# Antibody variants against YtxJ

The target was the bacillithiol system redox-active protein YtxJ.

Target sequence: MGWFKKSTSSDERQSINWRVLKDMEGLDMYNDLSFETPVVFFKHSTRCSISSMAKDRLERDWAYEKEEVIPVYLDLITYRDISNKLSELYGIDHESPQILLVKNGKCIHTSSHSSIDPKKLSLHIG

Starting antibody Fv, numbered sequentially along each chain: VH: EVQLVQSGAEVKKPGASVKVSCKASGYTFTKHAMHWVRQAPGQGLEWIGGILPKIGKTFYRRKFQGRVTMTADTSTSTVYMELSSLRSEDTAVYYCARLSPGQPALGYWGQGTLVTVSS VL: DVQVTQSPSSLSASVGDRVTITCRSSESVDPEVPFNSISWYLHKPGKAPQLLIYETDKLESGVPDRFSGSGSGTDFTLTISSLQPEDFATYYCQQTYYYTSTFGQGTKVEIK

Here is the predicted structure of the unmutated complex.
């Protein structure tokens, strides 16, 4: 007989509230907001299993309050121009999937593929 | 408890300027935009503009461009709205307002400041 | 600037009535983009406006569930399923479009 253990508040996960990025004005606003709250851009390929696994890990292991970091989702297949602009704006070579943690208008951490881990964001936030 | 406390009522003559203050408490002042909304007697709500306090970026409704100036003093957690070249139609209650946490909507409001423009 | 038009400008209703107010925006709203959204407010004389609905259909904390929002594109609706005495007020929709924001002209809900 297995004992089913209820989650406690220490095991409670924050539901990630993805903000969807669909145009250049949105990118400009999130860059401006990065001066108030750190912003994580997640570049996701809807046609790639590695991207799907990265998204699942971010959602499963997300542990940040709304005021600690803003998670921003980009469909890089549909919005290639915005994906290219992110690389240009922050000086980070494109990868898929990829996260860029932006604070005060600068990318301070990036990771790609299987290295994407929301727990590592805490090392840079604060 | 988020609180927005505004300066008191003002009486001004046409052509003058008015500067209304909004002192914020109960949250990290620099993490949230501050907006200004007015209501003239018998009229609806009218958005004037806003400011991002940390970087000082302002955004104004086109109607007010050139007459309104918003500033923020991070040391006192206070936002100011100055409206110049006052006209009688600028008579209104002026509100400062802040977004609700994680939302694009104005959930916290100051008590309002009546500005009366009369000769 | 974005233009927002409410309909009707006023209405008379009795306690218990279902009330519907519409809001039309000159700019299309994408519900997946939070900086491009519709909100609804209640305003009574002598008081600050009170947020009711944000992001088209999400109920603000503490607001009774007789209030609901719906809509897409340029056409949005606030519904009060059973009007209560405290609901006689002026209602405003607001569209936020990135850095700009616009209120509708208001809908006054009066007791019949």

Every structure and binding outcome here was computed, and none came from experiment.

## CDR-H2 and target D32

The first round made heavy-chain K57M in CDR-H2, replacing a lysine that formed a salt bridge with D32 on a target helix. The mutation was expected to reduce affinity sharply, and the starting design remained the running best. The variant could not be placed reliably on the target. Methionine has much of lysine's length but no charge, so the lost ion pair was the likely cause.

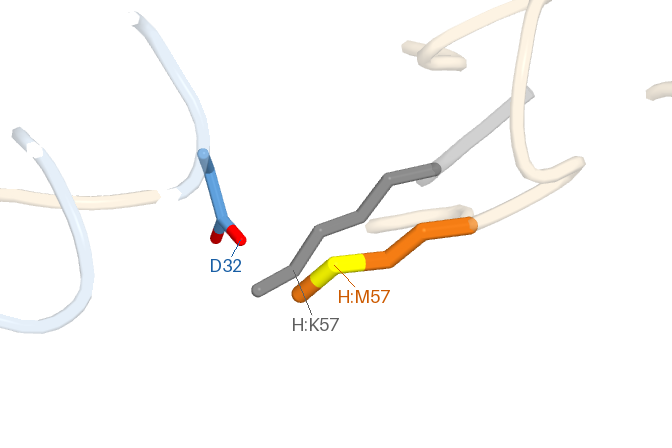
Heavy-chain K57M beside target D32, with the old side chain in gray, the new one in orange and the target in blue. The close-ups each come from a single predicted structure, whose polar contacts are dashed; only those that persist from model to model count as bonds in the text.

## CDR-L1 and CDR-H3

Light-chain P34L changed a CDR-L1 proline that rested against target R19. It was expected to enhance affinity greatly and became the running best. Leucine kept the R19 contact and reached target Y30, while the backbone of light-chain P31 gained a hydrogen bond to R19. The larger hydrophobic side chain probably filled this surface better, though releasing proline's backbone constraint may also have helped.

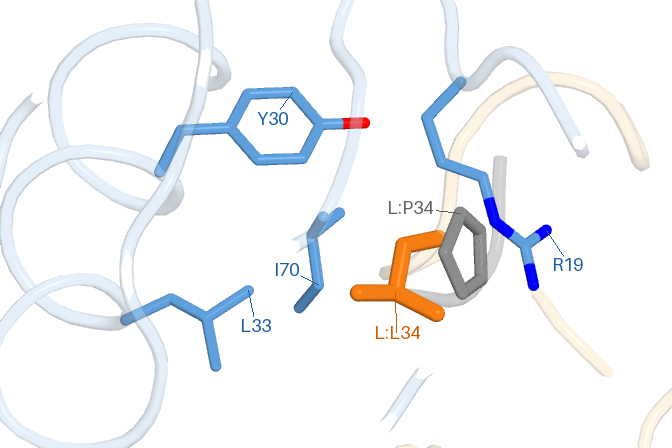
Light-chain P34L with target R19, Y30, L33 and I70, the old binder laid onto the new pose.

On that background, heavy-chain G102Y replaced a CDR-H3 glycine that only grazed target K66. This was expected to enhance affinity and was carried forward. The tyrosine lay against K66 and E67 in a target loop, plausibly covering surface that glycine left open. The pose also shifted, bringing heavy-chain I55 against target D32 and light-chain K58 near the similarly charged target R19, so the ring's own contacts may not explain the whole gain.

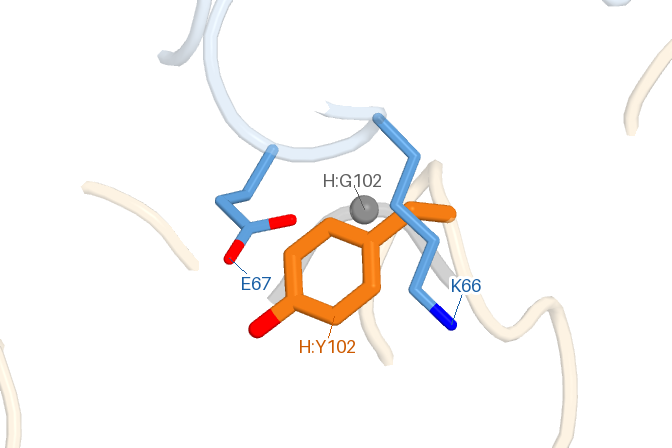
Heavy-chain G102Y with target K66 and E67.

Back in CDR-L1, light-chain V33N put an amide where valine had leaned on target K22. Predicted affinity was enhanced, and the mutation joined the running best. The asparagine itself made no lasting target contact. Elsewhere, heavy-chain P101 met target L33 and T37, and light-chain F35 replaced light-chain Y98 against target G26. The benefit may have been indirect, but the contacts did not settle its cause.

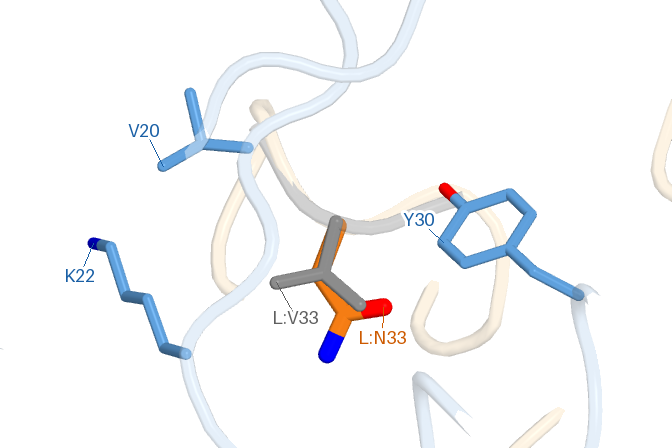
Light-chain V33N with target V20, K22 and Y30.

## CDR-L3 and CDR-L2

Light-chain Y99R replaced a CDR-L3 tyrosine that touched target M29 and hydrogen-bonded to target D32. Affinity was expected to stay about level, so the running best kept tyrosine. Arginine preserved the M29 contact and formed a salt bridge with D32, apparently exchanging one suitable partner for the carboxylate for another.

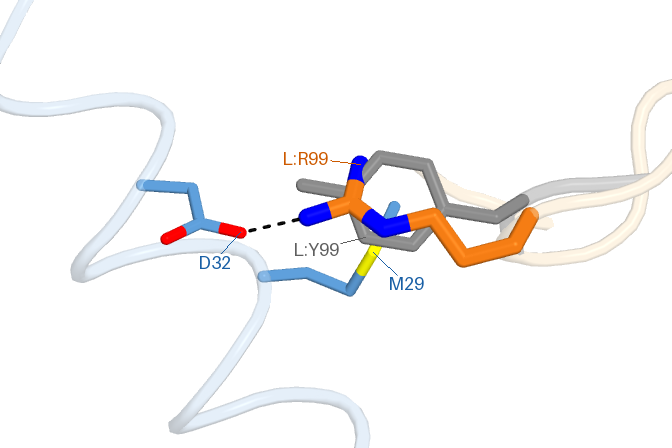
Light-chain Y99R with target M29 and D32.

In CDR-L2, light-chain E55Q neutralized a glutamate that was paired with R19 on a target strand. The mutation was expected to reduce affinity and was set aside. Glutamine only brushed R19, and a new hydrogen bond from heavy-chain Q103 to target K66 evidently did not compensate. Because glutamine and glutamate are so alike in shape, the negative charge was probably what mattered.

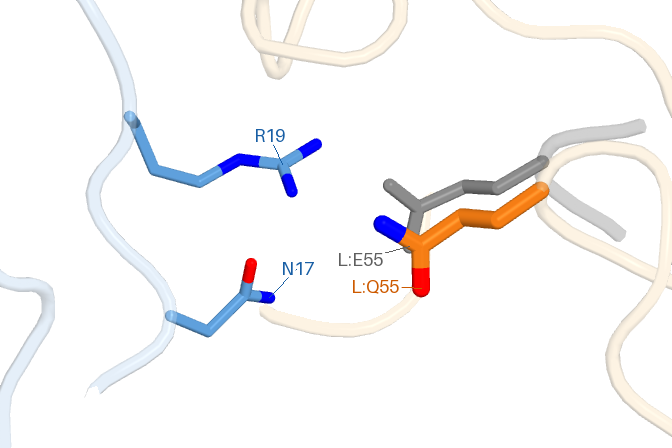
Light-chain E55Q with target N17 and R19.

## Around target F35 and E36, and along CDR-L2

Heavy-chain K31R exchanged a CDR-H1 lysine that had only marginal contact with target E36. Predicted affinity hardly moved, and the mutation was not kept. Arginine hydrogen-bonded to the backbone of target E36 and E67, but such bonds may gain little where water can serve equally well.

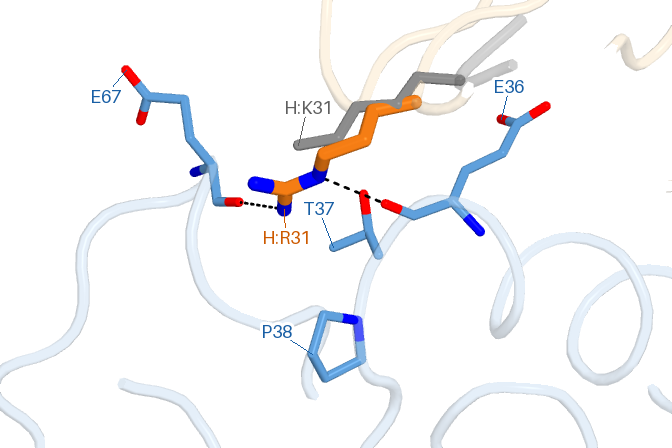
Heavy-chain K31R with target E36, T37, P38 and E67.

Heavy-chain K54A trimmed a CDR-H2 lysine that lay against target F35. No appreciable change in affinity was expected, and the running best stood. Alanine still touched F35, suggesting that this contact needed neither the long side chain nor its charge.

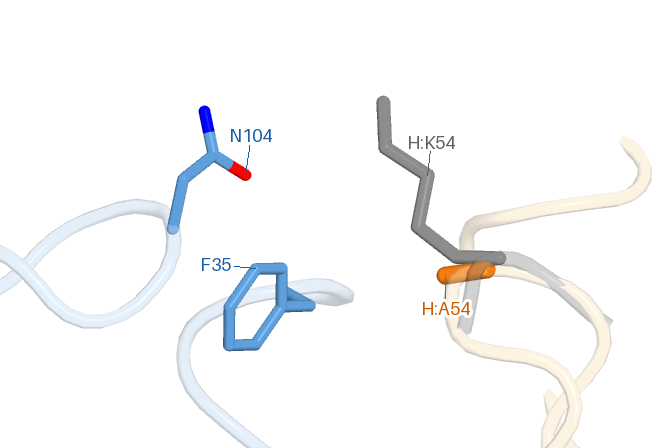
Heavy-chain K54A with target F35 and N104.

Light-chain E60Q removed the charge from a CDR-L2 glutamate with no persistent partner on the target. The prediction was essentially unchanged, so glutamate stayed. Glutamine likewise found no partner, which probably explains why a substitution that was costly at light-chain E55 was harmless here.

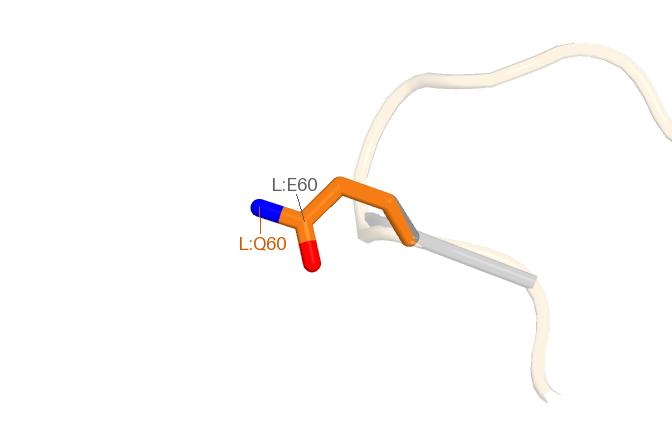
Light-chain E60Q, with no target residue near enough to be drawn.

## The CDR-H2 lysines

The next round, heavy-chain K54R, returned to the lysine beside target F35. Expected affinity was about the same, and the mutation was not adopted. Arginine held the F35 contact and added a hydrogen bond to target N104. With alanine, lysine and arginine performing alike, the far end of this side chain seemed to count for little.

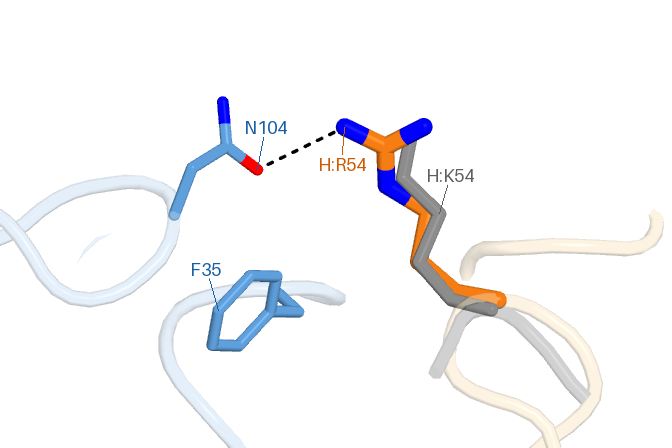
Heavy-chain K54R with target F35 and N104.

Heavy-chain K57D reversed the charge of the lysine bridged to target D32. It was expected to reduce affinity severely and was dropped. No dependable pose emerged from which to read new contacts. Aspartate might repel D32, but neutral methionine had also fared very badly, so the missing positive charge was the simplest explanation for both.

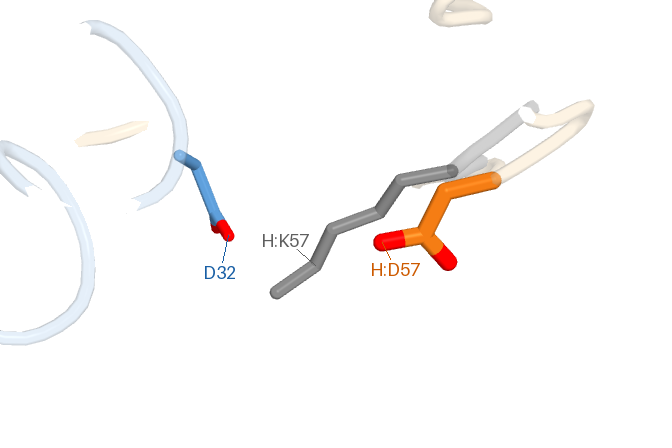
Heavy-chain K57D with target D32, the variant laid onto the earlier design's pose.

## Target K22 and the helical face

Light-chain E32N altered a CDR-L1 glutamate that formed a salt bridge with target K22, rested on target V20 and shared a backbone hydrogen bond with it. Predicted affinity was comparable, leaving the running best in place. Asparagine retained only the backbone bond, and light-chain D30 also lost its bridge to K22. Those ion pairs may have contributed little, or a new backbone hydrogen bond between heavy-chain Y102 and target R19 may have offset them.

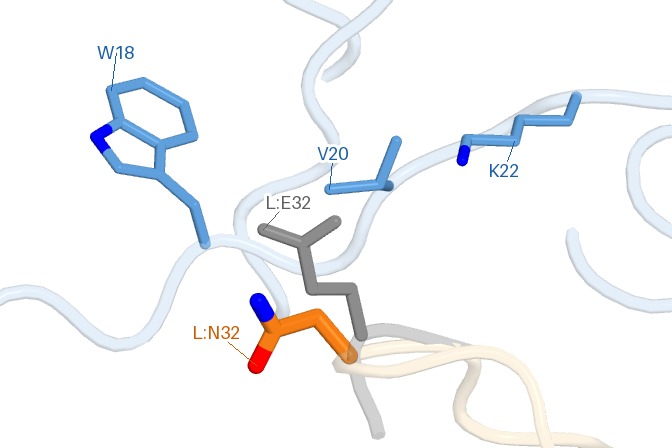
Light-chain E32N with target W18, V20 and K22.

Heavy-chain P101A replaced a CDR-H3 proline nestled against target L33, E36 and T37. Affinity was expected to hold roughly steady, and proline was retained. Alanine touched only L33, while heavy-chain Q103 gained a hydrogen bond to target K66. The proline's other contacts were presumably minor or easily compensated.

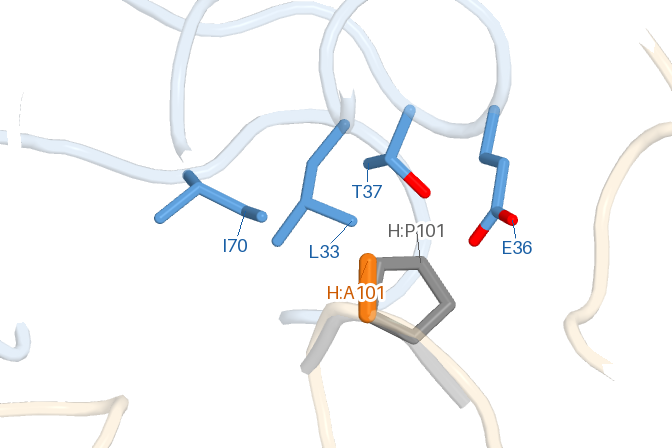
Heavy-chain P101A with target L33, E36, T37 and I70.

Light-chain Y99F removed the hydroxyl from the tyrosine that contacted target M29 and hydrogen-bonded to target D32. This was expected to reduce affinity greatly, and the running best was unchanged. Phenylalanine sat against target M29 and L33 but could not bond to D32. Heavy-chain I55 also lost contact with D32, as did heavy-chain P101 with target E36 and T37. Since arginine had been tolerated here, a polar partner for D32 appeared more important than an aromatic ring.

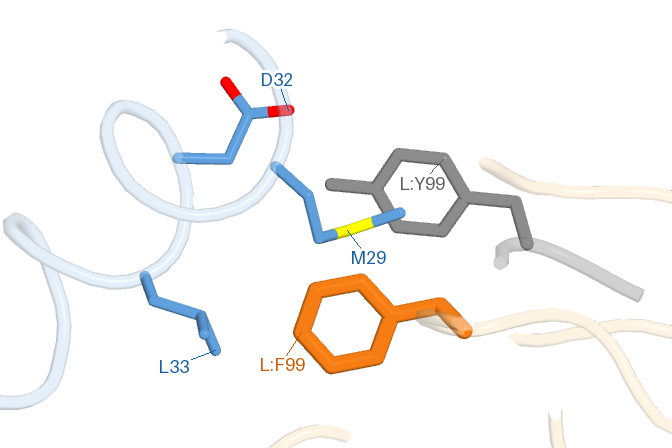
Light-chain Y99F with target M29, D32 and L33.

## The whole interface

The best design overall combined light-chain V33N/P34L with heavy-chain G102Y. Together, these mutations were expected to enhance affinity greatly over the start, and the interface was modelled with confidence.

Final sequence: VH: EVQLVQSGAEVKKPGASVKVSCKASGYTFTKHAMHWVRQAPGQGLEWIGGILPKIGKTFYRRKFQGRVTMTADTSTSTVYMELSSLRSEDTAVYYCARLSPYQPALGYWGQGTLVTVSS VL: DVQVTQSPSSLSASVGDRVTITCRSSESVDPENLFNSISWYLHKPGKAPQLLIYETDKLESGVPDRFSGSGSGTDFTLTISSLQPEDFATYYCQQTYYYTSTFGQGTKVEIK

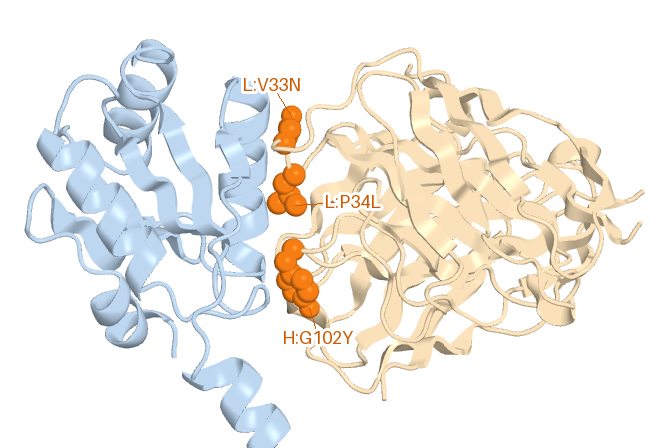
The final complex, with the target in pale blue, the binder in pale orange and the side chains that differ from the start as orange spheres.

Above all, the predictions favored satisfying target D32, with a positive side chain at heavy-chain 57 and a hydrogen-bond donor, tyrosine or arginine, at light-chain 99. They also favored an acid at light-chain 55 opposite target R19, a hydrophobic leucine at light-chain 34 against target R19, Y30 and I70, and tyrosine over glycine at heavy-chain 102 beside target K66 and E67. Asparagine was preferred to valine at light-chain 33, for unclear reasons. Light-chain F35 and Y98 covered the helical surface around target M29, although neither was varied.

Heavy-chain 31, 54 and 101 and light-chain 32 and 60 tolerated the substitutions tried, and extra hydrogen bonds from heavy-chain 31 or 54 brought no predicted benefit. The changes to avoid were those that deprived target D32 or R19 of a charged or hydrogen-bonding side chain, even when the replacement had nearly the same shape.